Substitutions in a minibinder against a Streptomyces pyridoxamine 5'-phosphate oxidase family protein

Target sequence: MPENHANWGAFVAAEPELAQTVEARFGAFTHHTLATLRRDGSPRTTGLEVRFVNGELWLGMMPASRKALDLRRDPRFSLQANPGPGTEMGGGDVRVGGRAGEGDDPGVKAAYGEEVEPPEPFHLFHT

Starting design, a minibinder of 90 residues: NNAFLRSNDMLDEGDGPLPDQLAELRDALRYLRQYLRQFRARLKKAIARGASPARIRYLRDAVRIVKRMIRAAKRNIKRVKRMMKEEAQQ

A model of the two together, with the target as the first chain:
Amino acid sequence: MPENHANWGAFVAAEPELAQTVEARFGAFTHHTLATLRRDGSPRTTGLEVRFVNGELWLGMMPASRKALDLRRDPRFSLQANPGPGTEMGGGDVRVGGRAGEGDDPGVKAAYGEEVEPPEPFHLFHT
Amino acid sequence: NNAFLRSNDMLDEGDGPLPDQLAELRDALRYLRQYLRQFRARLKKAIARGASPARIRYLRDAVRIVKRMIRAAKRNIKRVKRMMKEEAQQ
């Protein structure tokens, strides 16, 4: 993903057709791969669910998960969309990178909760 | 459908001082117990409402996975406590 964009919404405004393709790739499967940074700066990879809510991309995770603790300490991330079975998911990898901030918007939490039905409590990070 | 639970990394080995690792594991255990109660309640409701076999199977799997994670968290707590005791004896 271009790192010249401040967030998902800015990317959509700049490149709407590419953003639509990226959104479709994230929508095809529920489980994707997130890279975060450990305390010593080494990489951690883990799985998560993500959702687009009100034109923004949100990362959902359990409280006290290592990825949540990592992001609170250092917000840098890279998110790889699930490629699906085989290699025929299109013309290349889909990745989104940037910085994620913890969000507590009640409307977003309600929309995410209704769609995903995660157990409570859960944390959302805004990209 | 268990991606949320199967991708949960809260039981990965911690980094940082052992007392902080212990506190994080105790937090994780607390949340996992809340999750177990919720999935058990959802399963009971689904059975009573005659939900699909796939929905019931999903909820049974969720309960089983959370129980496994609770056992792992308890083992990790015991391990960290043992490491703290060994560190204090040096």
């Amino acid at each position: 993903m271009p790192e010249n964009h401040a967030n998902w919404g800015a990317f959509v405004a700049a490149e709407p057709e590419l953003a639509q393709t990226v959104e479709a790739r994230f929508g095809a499967f529920t489980h994707h791969t997130l890279a975060t940074l450990r305390r010593d700066g080494s990489p951690r990879t883990t799985g998560l669910e993500v959702r687009f809510v009100n034109g923004e991309l949100w990362l959902g995770m359990m409280p006290a998960s290592r990825k949540a603790l990592d992001l609170r300490r250092d917000p840098r991330f890279s998110l790889q969309a699930n490629p699906g079975p085989g290699t025929e998911m299109g013309g290349g990898d889909v990745r989104v990178g940037g910085r994620a901030g913890e969000g507590d918007d009640p409307g977003v939490k309600a929309a995410y909760g209704e769609e995903v039905e995660p157990p409570e409590p859960f944390h959302l990070f805004h990209t | 459908n268990n991606a949320f639970l199967r991708s949960n990394d809260m039981l990965d080995e911690g980094d940082g001082p052992l007392p902080d690792q212990l506190a994080e594991l105790r937090d994780a255990l607390r949340y996992l117990r809340q999750y177990l109660r919720q999935f058990r309640a959802r399963l009971k409701k689904a059975i009573a409402r005659g939900a699909s076999p796939a929905r019931i199977r999903y909820l049974r799997d969720a309960v089983r996975i959370v129980k496994r994670m609770i056992r792992a968290a308890k083992r990790n707590i015991k391990r960290v406590k043992r490491m703290m005791k060994e560190e204090a004896q040096q």

The site on the target includes strand residues H31, T46 to E49, G60 and M61, a loop running from M62 to S65, and a proline-rich loop from E117 to F122. Beside these lies a basic patch formed by R39, R44, R66 and K67. The binder's first helix sets A3, F4 and S7 against the strands, and the loop after it brings D9, D12 and D15 to the basic patch. Its second helix lays Y31, L32, Y35, Q38, F39 and R42 across the two target loops.

Every structure and every effect on binding described here is computed, and none is measured. Each variant is built from the current lead, initially the starting design, and compared with it.

(1) The substitution N8Q makes predicted affinity fall sharply. Binder N8 lies in the loop just after the first helix and packs on target M62. Glutamine keeps the amide but adds a methylene, and this variant cannot be placed on the target with confidence. The position may have little room for a longer side chain, or asparagine may help shape the loop. The starting design remains the lead.

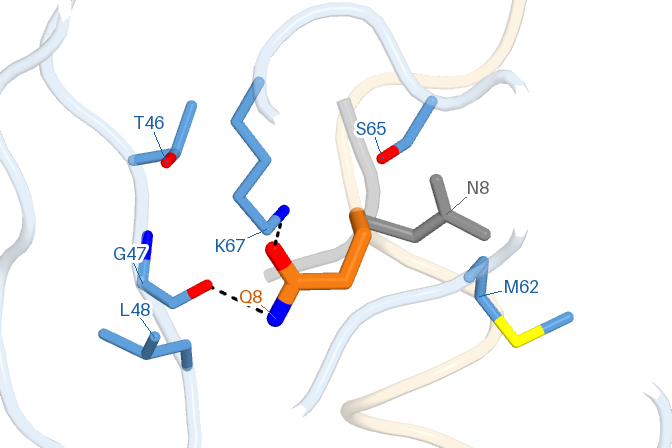
N8Q near target G47, M62 and K67, with the old side chain in gray, the new one in orange and target residues in blue. Dashes in these pictures mark polar contacts in a single prediction; some don't hold up in repeat predictions, and the text doesn't count them.

(2) A variant carrying F4Y and Q34R is predicted to bind far worse. Binder F4 nestles among target G60, M61, M62, P118, P119 and F122, whereas Q34, in the second helix, only grazes E120 and P121. No reliable complex emerges. A hydroxyl at the tip of the ring could be hard to accommodate in this largely nonpolar pocket, but the new arginine may also contribute. Neither substitution is kept.

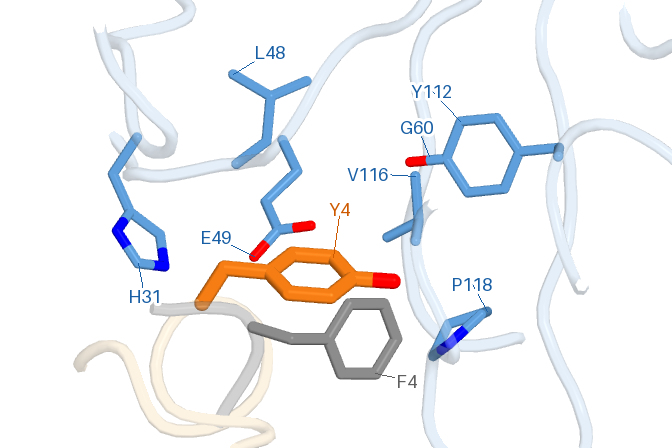
F4Y with target E49, G60, Y112, V116 and P118.

(3) With F39L, predicted binding is greatly reduced. Binder F39, in the second helix, packs on target P119, and with leucine the binding mode becomes uncertain. Aromatic faces stack well against proline rings, so hydrophobicity alone may be insufficient here. The lead keeps F39.

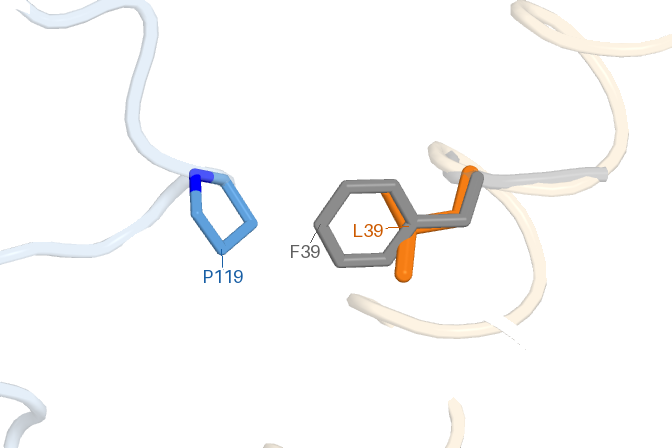
F39L beside target P119, superposed on the lead's pose.

(4) F39I is predicted to be strongly deleterious. Isoleucine, like leucine, offers no flat ring to target P119, and its β-branch is less favorable in a helix. Again no dependable pose is found, and the substitution is dropped. The shared result suggests that losing the ring matters more than where the replacement branches.

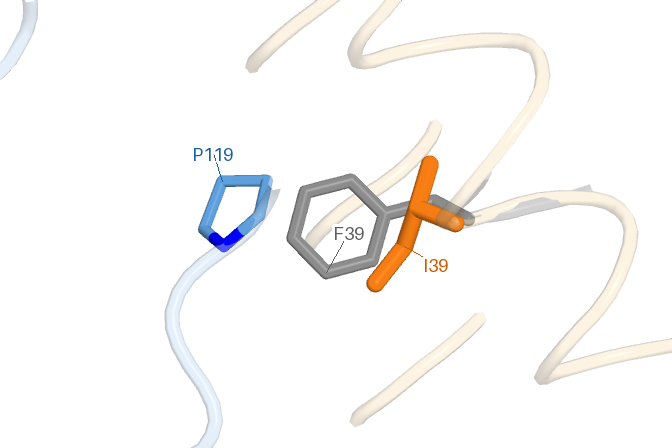
F39I beside target P119, superposed on the lead's pose.

(5) Predicted affinity falls when S7H and G14Y are introduced together. The backbone of binder S7 hydrogen-bonds to target T46 and K67, and the residue packs on G47. Histidine packs on target H31, G47 and L48 but makes neither hydrogen bond. In the binder's loop, Y14 packs on target R66, which glycine scarcely reached, while neighboring D15 loses its salt bridge to target R39. The added packing apparently fails to repay the lost polar contacts, although the two substitutions cannot be judged separately. The lead is unchanged.

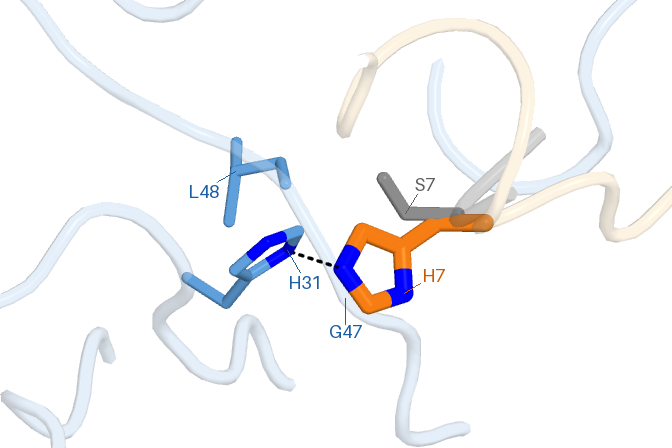
S7H with target H31, G47 and L48.

(6) The combination of F4H and M10R is predicted to bind much worse. Histidine puts a smaller, more polar ring into the pocket that binder F4 fills. Arginine replaces a loop methionine that packs on target M62, A64 and S65, and brings a positive charge near target R66 and K67. Either could be costly, and with no trustworthy structure the cause stays open. Both are discarded.

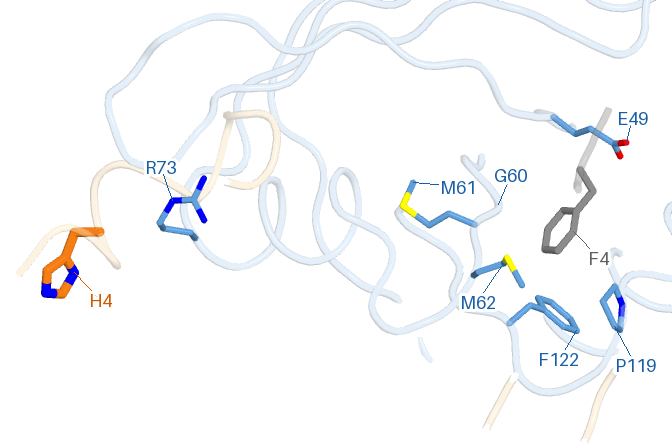
F4H among target G60, M61, M62, P119 and F122, superposed on the lead's pose.

(7) Pairing A3R with F4I produces a large drop in predicted affinity. Binder A3 packs on target H31 and E49. Arginine might in principle pair with that glutamate, but it is far bulkier than alanine, and isoleucine removes the aromatic ring from the adjacent pocket. The variant has no well-defined placement, so neither effect can be confirmed, and it is set aside.

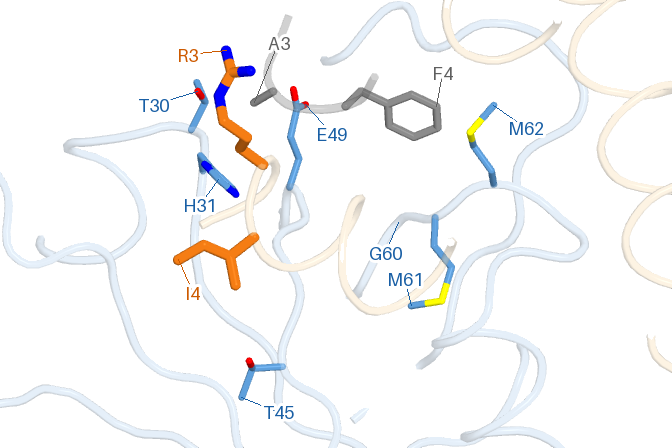
F4I and A3R with target H31, E49, G60 and M62, superposed on the lead's pose.

(8) With G16A and R42Y, predicted binding is severely reduced. Binder G16 is a loop residue in marginal contact with target R39, while R42, in the second helix, hydrogen-bonds to the backbone of target E117 and P118. Tyrosine cannot reproduce the spread of donors on a guanidinium group, and alanine may restrict the loop. The modelled complex is too uncertain to distinguish these explanations, and the starting design stays in place.

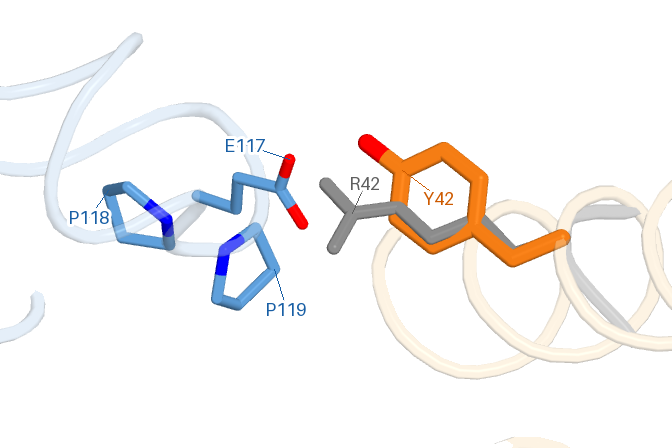
R42Y with target E117, P118 and P119, superposed on the lead's pose.

(9) The variant with A3S and M10V is predicted to bind better. Binder S3 packs on target H31 and E49, as alanine did. V10 gives up methionine's packing on target M62, A64 and S65 and only brushes R66. Nearby, binder S7 exchanges its backbone hydrogen bond to target K67 for one from its side chain and leaves G47, and binder N8 loses contact with M62. These mostly lost contacts do not explain the gain, and neither substitution can be credited alone. Both are carried forward in the new lead.

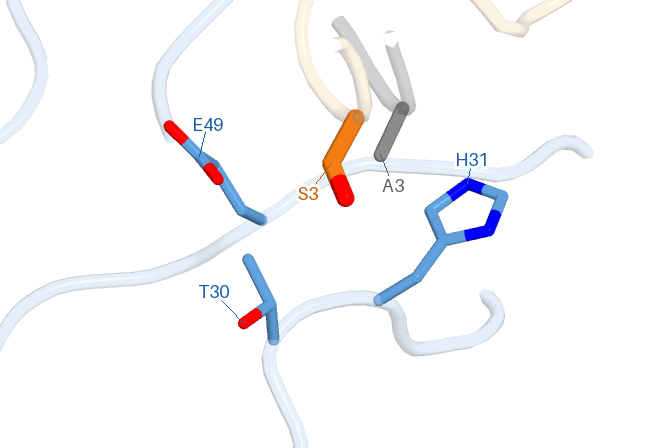
A3S with target T30, H31 and E49.

(10) Y31F together with Y35R is predicted to be highly deleterious. In the current lead, binder Y31 packs on target M62, P63, A64 and P121. Binder Y35 covers M62 and P119 to P121 and hydrogen-bonds to the backbone of P121. Position 31 loses only a hydroxyl, whereas position 35 loses a ring that spans both target loops. The latter seems the likelier cause, but the variant neither separates them nor docks convincingly. Both tyrosines are retained.

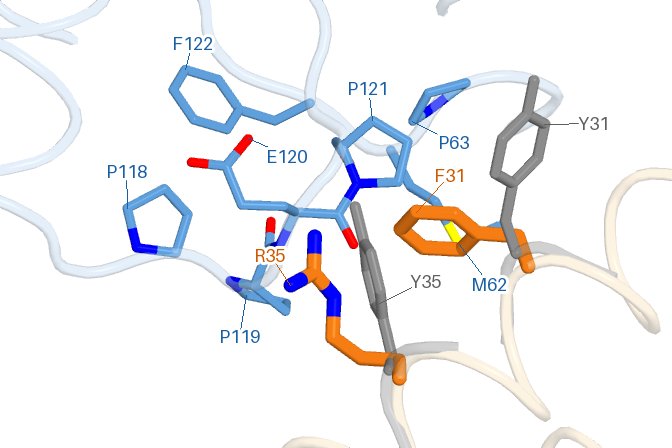
Y35R and Y31F with target M62, P63 and P119 to P121, superposed on the lead's pose.

(11) Predicted affinity falls steeply with F39K. Lysine could conceivably reach the acidic target residue E117, but it removes the ring that rests on P119, and no credible pose results. Leucine, isoleucine and lysine all lack an aromatic face, which supports the inference that this position needs one. The lead is unchanged.

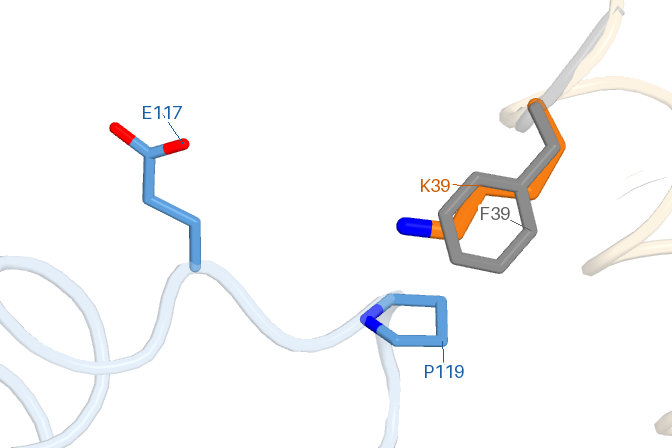
F39K with target E117 and P119, superposed on the lead's pose.

(12) With F4W, predicted affinity rises. Tryptophan preserves phenylalanine's packing on target G60, M61, M62, P118, P119 and F122 and extends it to E49. Its side chain hydrogen-bonds to target Y112, and its backbone to E49. Binder S3 also gains a hydrogen bond to E49, and S7 recovers its packing on G47 and its backbone bond to K67 in place of the side-chain bond. Binder D12 loses its salt bridge to target R44.

Because this is a single substitution, the gain belongs to tryptophan. The pocket appears to suit a broad, mostly nonpolar ring with a donor positioned for Y112, a geometry that tyrosine, histidine and isoleucine would not reproduce. W4 joins S3 and V10 in the new lead.

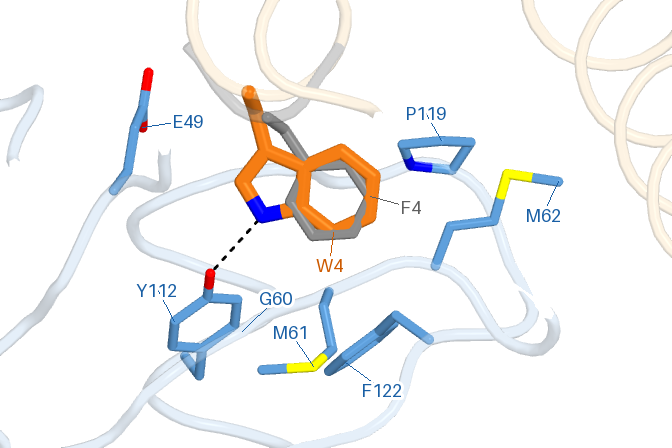
F4W among target E49, G60, M61, M62, Y112, P119 and F122.

(13) R42G is predicted to bind far worse. Glycine removes the binder side chain that hydrogen-bonds to the backbone of target E117 and P118, and it also tends to destabilize a helix. The binder no longer settles into a reliable pose. Together with the earlier tyrosine variant, this suggests that arginine's reach and donors help secure the proline-rich loop. R42 stays.

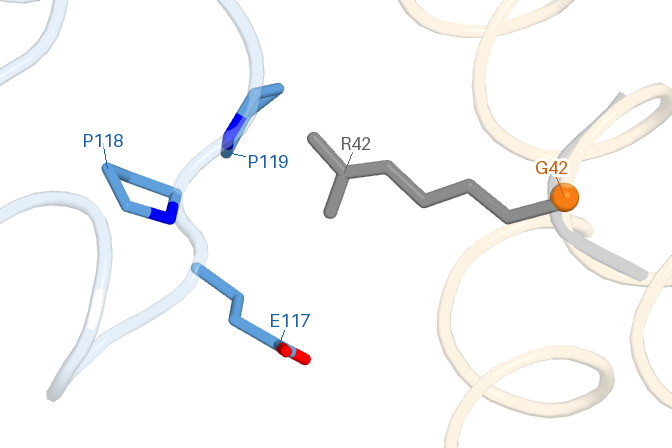
R42G with target E117, P118 and P119, superposed on the lead's pose.

(14) With S7N and D27A, predicted binding is essentially unchanged. Binder N7 keeps the packing on target G47 and the backbone hydrogen bond to K67, and adds contact with L48. Position 27, in the second helix, has only a glancing contact with target A64 before and after. An unfavorable approach between binder D15 and target D70 disappears without evident benefit. Asparagine may be tolerated because it preserves the backbone bond that the histidine variant lost. Neither substitution is adopted.

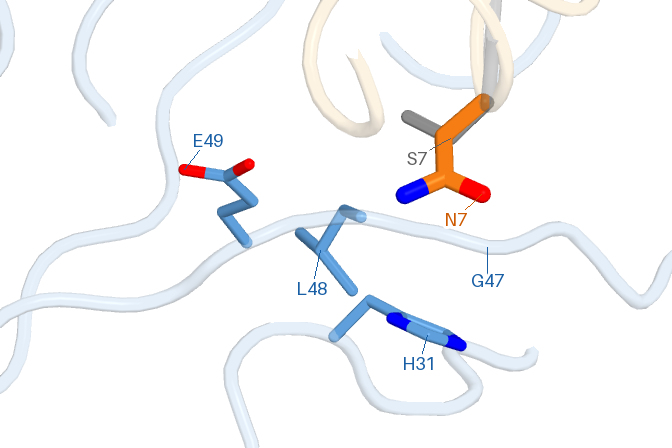
S7N with target H31, G47, L48 and E49.

(15) Q38W is predicted to be deleterious. Binder Q38 packs on target P119 and E120 and hydrogen-bonds to the backbone of E120. Tryptophan keeps the packing but loses that bond. Binder R42 also loses its bond to the E117 backbone, and W4 its bonds to E49 and Y112. The bulky ring probably shifts the binder enough to disturb distant contacts, so the lead keeps glutamine.

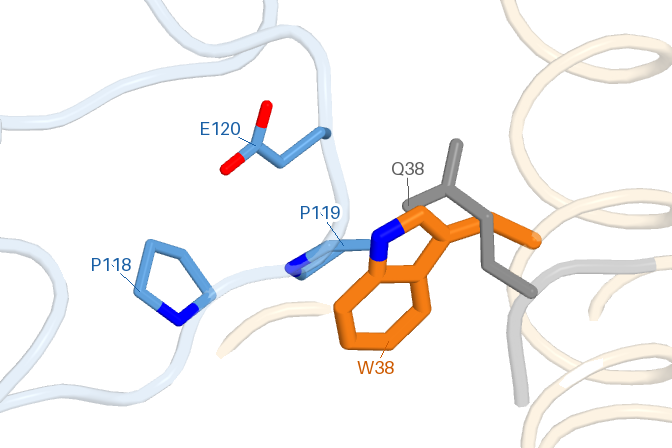
Q38W with target P118, P119 and E120.

(16) For A28F combined with Q38H, predicted affinity falls markedly. In the binder's second helix, F28 packs on target M62, A64 and S65, a loop that alanine hardly reached. H38, however, loses the bond to the E120 backbone and most of its contact with P119 and E120. Binder W4 again loses its bonds to E49 and Y112, and S7 leaves G47, although D12 regains its salt bridge to target R44. Phenylalanine may wedge the helix away, histidine may fail to hold it, or both. Neither is kept.

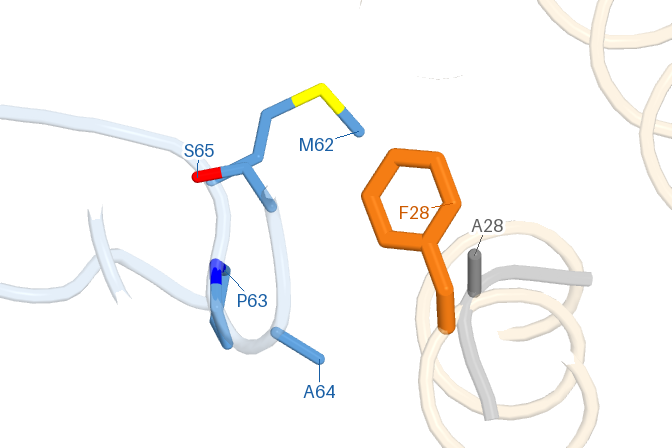
A28F with target M62, P63, A64 and S65.

The best design is variant 12, which carries A3S, F4W and M10V. It is predicted to bind far better than the starting design, and its interface is modelled with confidence.

Final sequence: NNSWLRSNDVLDEGDGPLPDQLAELRDALRYLRQYLRQFRARLKKAIARGASPARIRYLRDAVRIVKRMIRAAKRNIKRVKRMMKEEAQQ

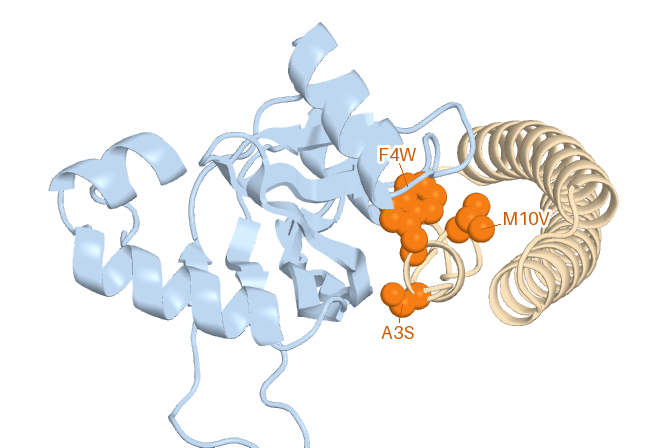
The whole final complex, with the target in pale blue, the binder in pale orange and the side chains that differ from the start as orange spheres.

Against this target, the predictions favor a large aromatic at binder position 4, with tryptophan the best of those tried, filling the pocket between target M62, P119 and F122 and bonding to Y112. Around it they favor compact residues: serine at 3, serine or asparagine at 7, and asparagine at 8. Valine at 10 is supported only in combination with S3. Along the binder's second helix, the preferred pattern is rings against the target's prolines, supplied by Y31, Y35 and F39, and flexible donors to the target's backbone, supplied by Q38 and R42. Binder D9, D15 and E24 complement the basic patch, and R55 pairs with target E117, although no variant tests these positions.

The predictions argue against replacing the ring at 39 with an aliphatic or charged side chain, lengthening N8, and removing the donors at 38 and 42. They also discourage bulk that gains local packing at the expense of existing hydrogen bonds, especially those that anchor the binder's first helix.